The target is a colicin D immunity protein domain-containing protein from Xanthomonas.

Target sequence: MSFPDQITLDESMKLCLLYFERALRSSVMSPEEIYEEFGAHSGVAWELRQELLCGEALIDWDGMAAEQKIAVSRFISILKDMPLSAFSGEGLKDLLDPSWDIFRESANSFMIKDDMEGAG

Starting nanobody, numbered sequentially along the chain: QVQLVETGGGLVQPGGSLKLSCAASGSILSFNFMGWYRQAPGKQRELVATMRAKGKAYSEDSVKGRFTISRDNAKNTVYLQMNSLKPEDTAVYYCNAFLMNGGIHQYWGQGTQVTVSS

A model of the two together, with the target as the first chain:
Amino acid sequence: MSFPDQITLDESMKLCLLYFERALRSSVMSPEEIYEEFGAHSGVAWELRQELLCGEALIDWDGMAAEQKIAVSRFISILKDMPLSAFSGEGLKDLLDPSWDIFRESANSFMIKDDMEGAG
Amino acid sequence: QVQLVETGGGLVQPGGSLKLSCAASGSILSFNFMGWYRQAPGKQRELVATMRAKGKAYSEDSVKGRFTISRDNAKNTVYLQMNSLKPEDTAVYYCNAFLMNGGIHQYWGQGTQVTVSS
């Protein structure tokens, strides 16, 4: 039994949203900056993927606006279509895979339109 | 099953310092994030500081510059160094671990009370 007993679904989803937004903000940095932020280890690309896939829970959450759900669904689709070469356990080399450029372009376009990454 | 245990809370005067500890029953490197949250009476729980288990640490604006999260991997422990404490920092402080591996898993400690009063 975990405490606090009364963590609500809404509170849990707000934490998920916070971590998803952090991952999204990281994903648009240079590959070298991403690598260092995650701790410069072989599994960085996989960890970034897992944080971004947190967004699957957000799509079903009533607290997220419909426009945001559409954007998150697109990010998830892009991630799931990326080749295994983007997640091969080779650290920085994985982040240089061209498939990350496709994701990064989508994420940049969303963030520029929203311009709210610091307003957390 | 992961257990998190917070220690280091107590009563302190404004301007004082405390260091909280969160000991995990297993390797903290297995998580994506670890963090500190607090809940004051009658208020919602709020994030104070987090860190990627293998990477960067982050602090919230309300405590930025005063609180620092850190870790000791050999002891499976995460810390919160709290400086320049203010009465509004009075709360129960909770340790949390977040694991993302096809689903979302959260683990919470029992909390430790921090009271800042003159």

All structures and binding outcomes here are computational estimates, and none has been measured.

The first design, T50N/Y58Q, is predicted to diminish binding. In the binder's CDR2, Thr50 hydrogen-bonds to target Arg22, while Tyr58 lies against that arginine and hydrogen-bonds to target Glu37. Asn50 retains packing on target Tyr19 and Gln58 takes over the bond to Arg22, but the ring packing and the bond from position 58 to Glu37 disappear. Either mutation could be responsible, and the starting nanobody remains the parent sequence.

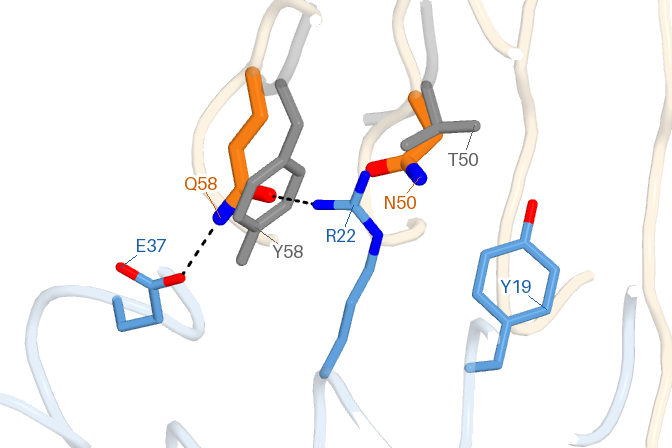
T50N/Y58Q with target Tyr19, Arg22 and Glu37, showing old side chains in gray, new ones in orange and target residues in blue. In every panel, a dashed line is a polar contact in that particular model; only those that persist from model to model count as bonds in the text.

With G55K, also in CDR2, computed binding goes down. Gly55 only grazes target Glu37, Phe38 and Gly39. Lysine packs against Glu37, but neighboring binder Lys56 loses its packing and its backbone-to-backbone hydrogen bond with that glutamate, suggesting that the added side chain disturbs the loop.

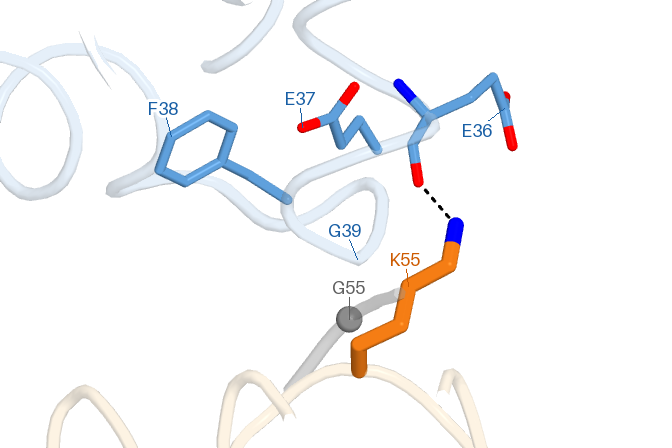
G55K beside target Glu37, Phe38 and Gly39.

K54Y is inferior by the score. Both the lysine and the tyrosine rest against target His41, but only lysine forms a salt bridge with target Glu47. Losing that charge pair is the likely cost.

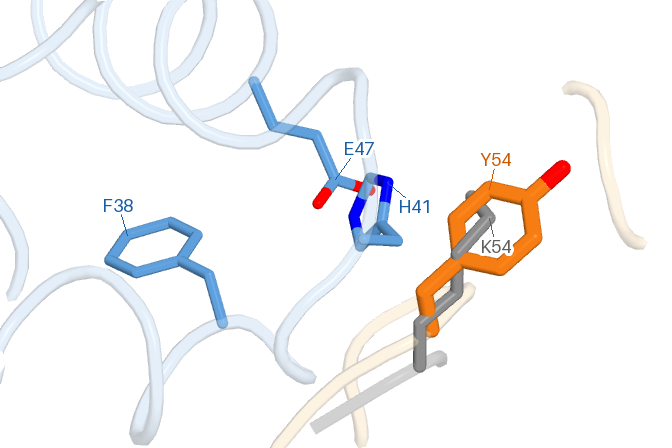
K54Y with target Phe38, His41 and Glu47.

G55R is predicted to be harmful. Arginine packs on target Phe38, which glycine hardly reaches, yet binder Lys56 again loses both contacts with target Glu37. The hydrogen bond from binder Thr50 to target Arg22 goes too.

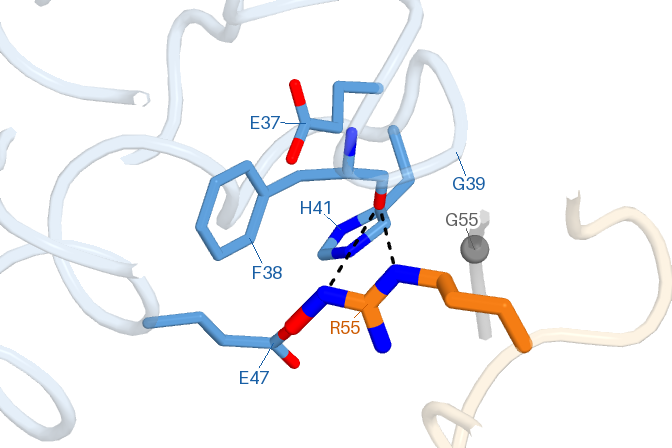
G55R among target Glu37, Phe38 and Gly39.

F33H, in CDR1, is predicted to boost binding and enters the parent sequence. Phenylalanine packs against target Tyr19 and Glu51, whereas histidine keeps only the Tyr19 contact. That alone does not explain the gain, though a polar ring may be a better neighbor for a carboxylate.

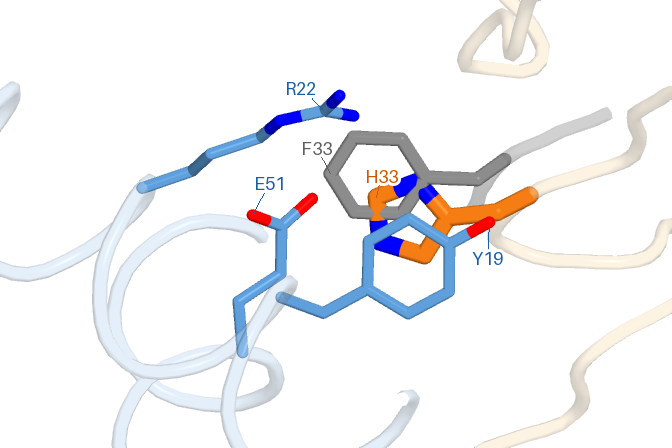
F33H with target Tyr19, Arg22 and Glu51.

Computed binding falls sharply with N96I, at the base of CDR3. Asparagine just brushes target Leu15, and isoleucine makes only glancing contact with Leu15 and Tyr19. Several framework residues gain packing, but binder Phe98 comes away from target Cys16 and Cys54. The branched, nonpolar side chain may shift how CDR3 sits.

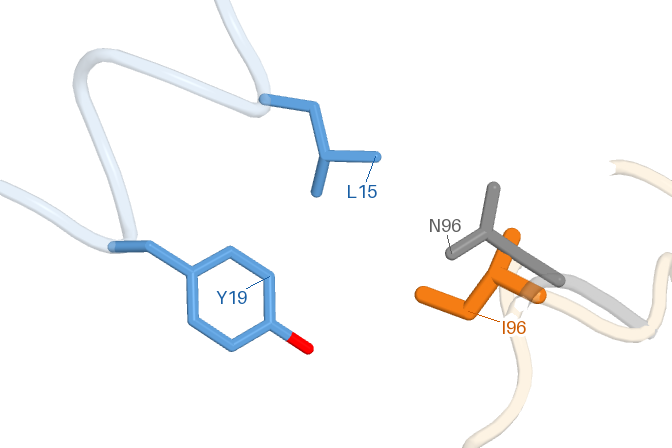
N96I near target Leu15 and Tyr19.

R52H is far inferior by the score. From CDR2, Arg52 forms salt bridges with target Glu37 and Glu51 and lies against target Phe38. Histidine is shorter and mostly uncharged, so it is probably a poor substitute. The mutant cannot be placed reliably on the target, leaving its contacts unknown.

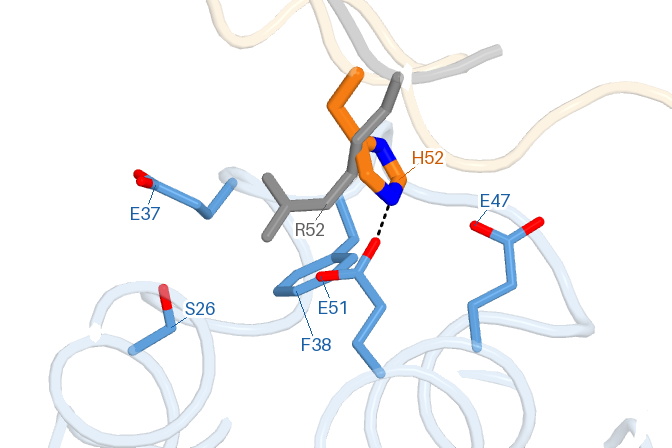
R52H with target Glu37, Phe38 and Glu51.

For I104F/Q106V, in CDR3, computed binding goes up, and both mutations are carried forward. Ile104 touches target Cys16 and Cys54; the larger phenylalanine also reaches Ser12, Met13 and Ala57. Val106 gives up glutamine's hydrogen bonds to target Ser12 but packs against Ser12 and Leu15. Broader coverage of this largely nonpolar helical surface plausibly outweighs those bonds and the loss of binder Arg52's salt bridge to target Glu37. This design cannot divide the credit between the two mutations.

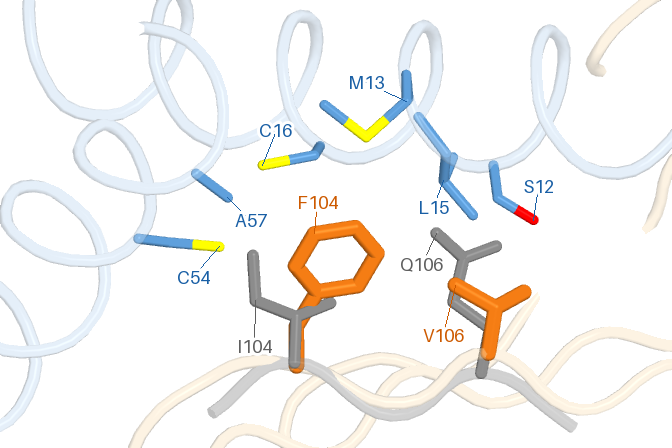
I104F/Q106V against target Ser12, Met13, Leu15, Cys16, Cys54 and Ala57.

H33V is predicted to diminish binding. In the model of the current parent sequence, His33 both packs on target Tyr19 and hydrogen-bonds to target Glu51. Valine keeps the packing but cannot make the bond, which may account for the decline. Binder Arg52 also ends up near the like charge of target Arg22, although it regains its bridge to Glu37.

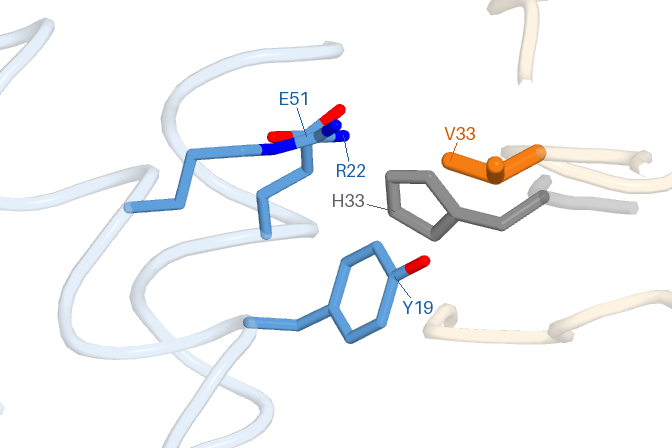
H33V with target Tyr19, Arg22 and Glu51.

Computed binding drops with N32D, in CDR1. Asn32 hydrogen-bonds to target Gln50, whereas aspartate finds no stable partner, and binder Phe104 loses contact with target Cys54. Aspartate lacks the amide's hydrogen-bond donor, and its charge may be unwelcome near this acidic stretch of the target.

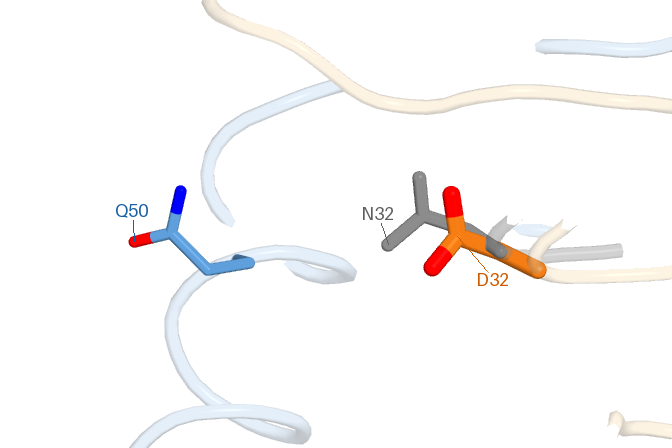
N32D beside target Gln50.

M100I, in CDR3, is superior by the score and joins the parent sequence. Both side chains pack against target Gln50, Glu51 and Cys54, and a backbone hydrogen bond to Gln50 is actually lost. The contacts do not explain the gain; perhaps the stiffer, branched isoleucine steadies the loop.

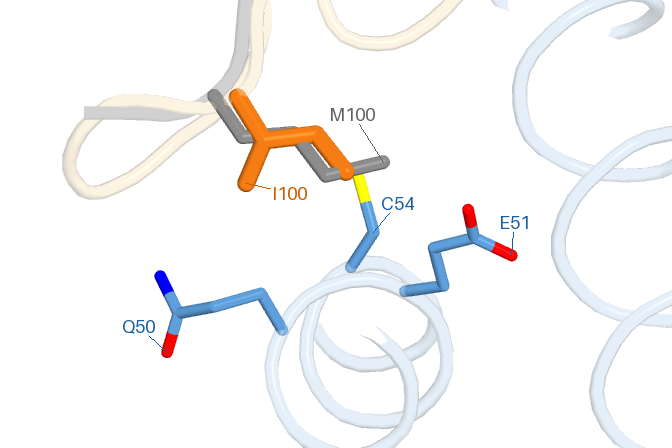
M100I against target Gln50, Glu51 and Cys54.

F98S is predicted to be harmful. The binder's Phe98 ring spans target Leu15, Cys16, Tyr19 and Cys54, while serine scarcely reaches Tyr19. Binder Phe104 picks up Leu15 but leaves Ser12, Met13 and Ala57, as though it were shifting toward the vacated space.

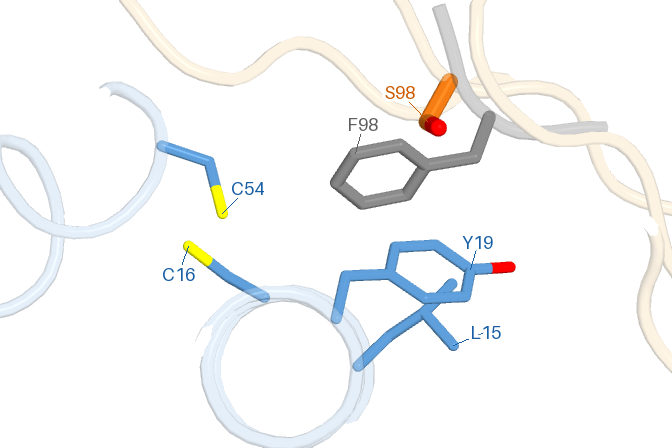
F98S with target Leu15, Cys16, Tyr19 and Cys54.

R52K/F98L is predicted to diminish binding greatly. Lys52 keeps arginine's positive charge and its packing on target Phe38, but not its salt bridge to target Glu51. Leu98 retains only Tyr19 among the phenylalanine's target partners, and binder Thr50 loses its bond to target Arg22. Both mutations look conservative, yet each sheds contacts, and their shares of the loss cannot be separated.

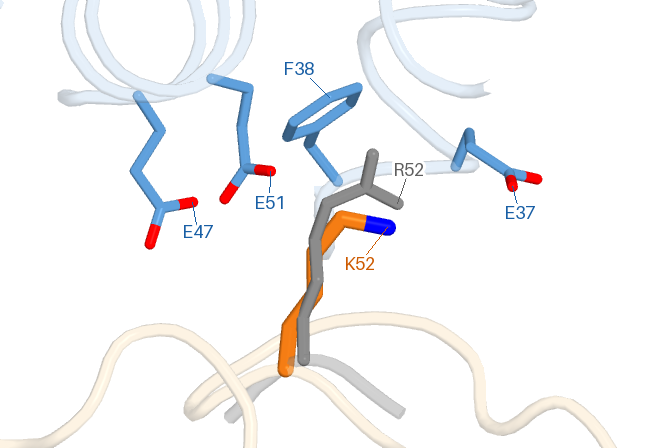
R52K with target Glu37, Phe38, Glu47 and Glu51.

With T50I/I100A, computed binding goes down steeply. Ile50 packs on target Tyr19 and Arg22 but has no hydroxyl to hydrogen-bond to the arginine. Ala100 still touches target Gln50 and Glu51 but falls short of Cys54. The bonds from binder His33 to target Glu51 and binder Tyr58 to target Glu37 also vanish, so the paired mutations seem to unsettle much of the interface.

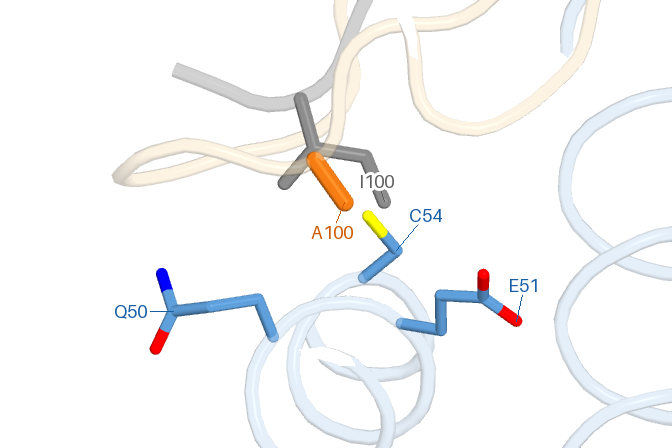
I100A with target Gln50, Glu51 and Cys54.

F104V is inferior by the score. Valine keeps only target Cys54, giving up the ring's contacts with Ser12, Met13, Cys16 and Ala57. Because binder Val106 is unchanged, this design supports a contribution from Phe104 itself, probably through its size.

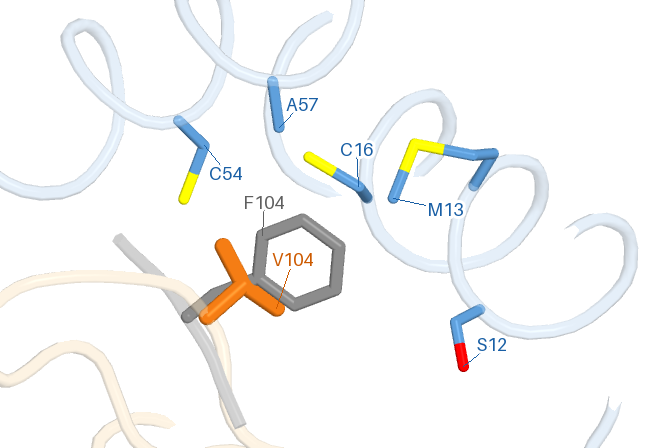
F104V with target Ser12, Met13, Cys16, Cys54 and Ala57.

H33F, which restores the original residue, is predicted to diminish binding. Phenylalanine packs on target Tyr19 and Glu51 but cannot make histidine's hydrogen bond to the glutamate. Histidine outperforms both phenylalanine and valine here, suggesting that polarity matters more than extra packing.

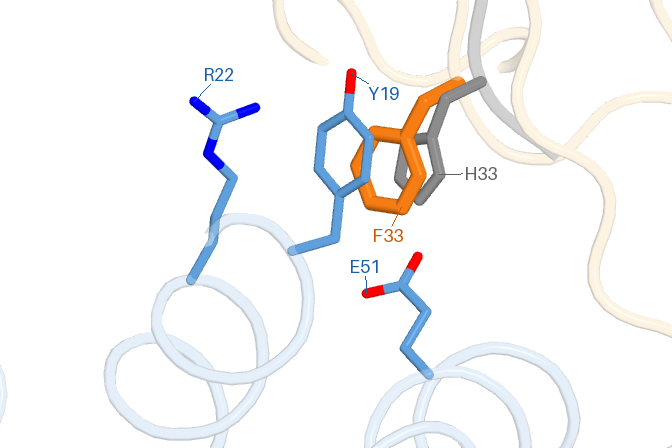
H33F with target Tyr19, Arg22 and Glu51.

G55H is predicted to be very harmful. Histidine packs against target Gly39, which the binder's glycine only skims, but binder Lys56 once more loses its backbone bond and packing with target Glu37. All three replacements share this loss, so the loop probably needs glycine's small size or backbone freedom.

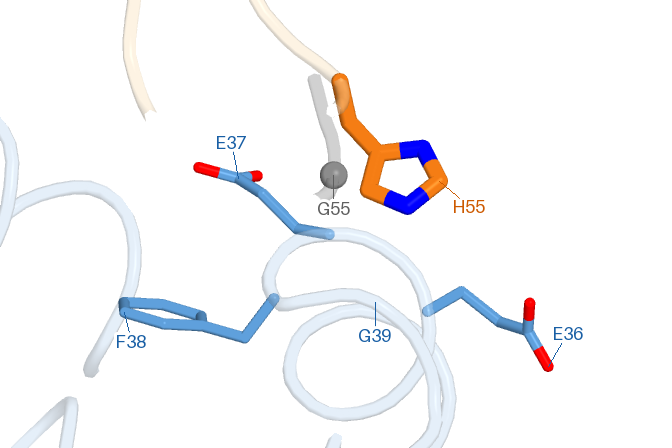
G55H beside target Glu37, Phe38 and Gly39.

The best design overall carries F33H/M100I/I104F/Q106V. It is far superior to the starting nanobody by the score, and its interface is modelled with confidence.

Final sequence: QVQLVETGGGLVQPGGSLKLSCAASGSILSFNHMGWYRQAPGKQRELVATMRAKGKAYSEDSVKGRFTISRDNAKNTVYLQMNSLKPEDTAVYYCNAFLINGGFHVYWGQGTQVTVSS

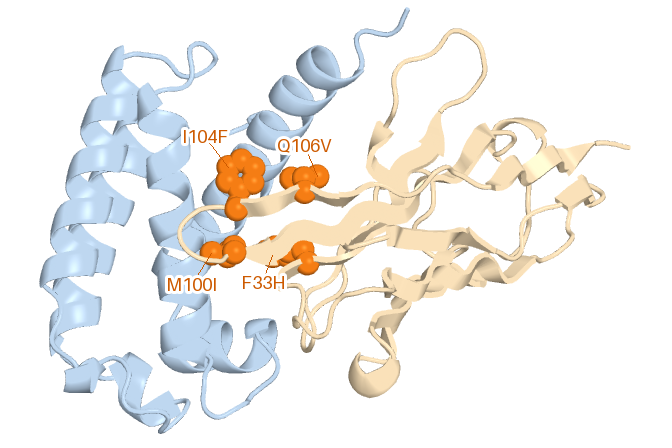
The final complex, with the target in pale blue, the binder in pale orange and side chains that differ from the start as orange spheres.

The predictions favor a binder that covers the target's helical surface with nonpolar CDR3 side chains. Phe98 spans target Leu15, Cys16, Tyr19 and Cys54, and Phe104 extends the coverage to Ser12, Met13 and Ala57. Branched Ile100 suits the patch around target Gln50, Glu51 and Cys54. Val106 and framework Tyr37 both meet target Leu15, although neither is tested alone.

Beside this patch, the predictions favor specific polar partners: binder His33 and Arg52 for target Glu51, Asn32 for Gln50, Thr50 for Arg22, and Tyr58 for Glu37. Binder Lys54 is preferred to tyrosine, though its salt bridge to target Glu47 is absent from the final model. Binder Gly55 appears to let the Lys56 backbone bond to target Glu37.

The changes to avoid, by these predictions, are bulk at binder position 55, isoleucine at 96, aspartate at 32, nonpolar residues at 33, histidine at 52, and small side chains at 98 or 104. Several inferior designs gain new contacts while losing established ones, so each mutation is best judged across the whole interface.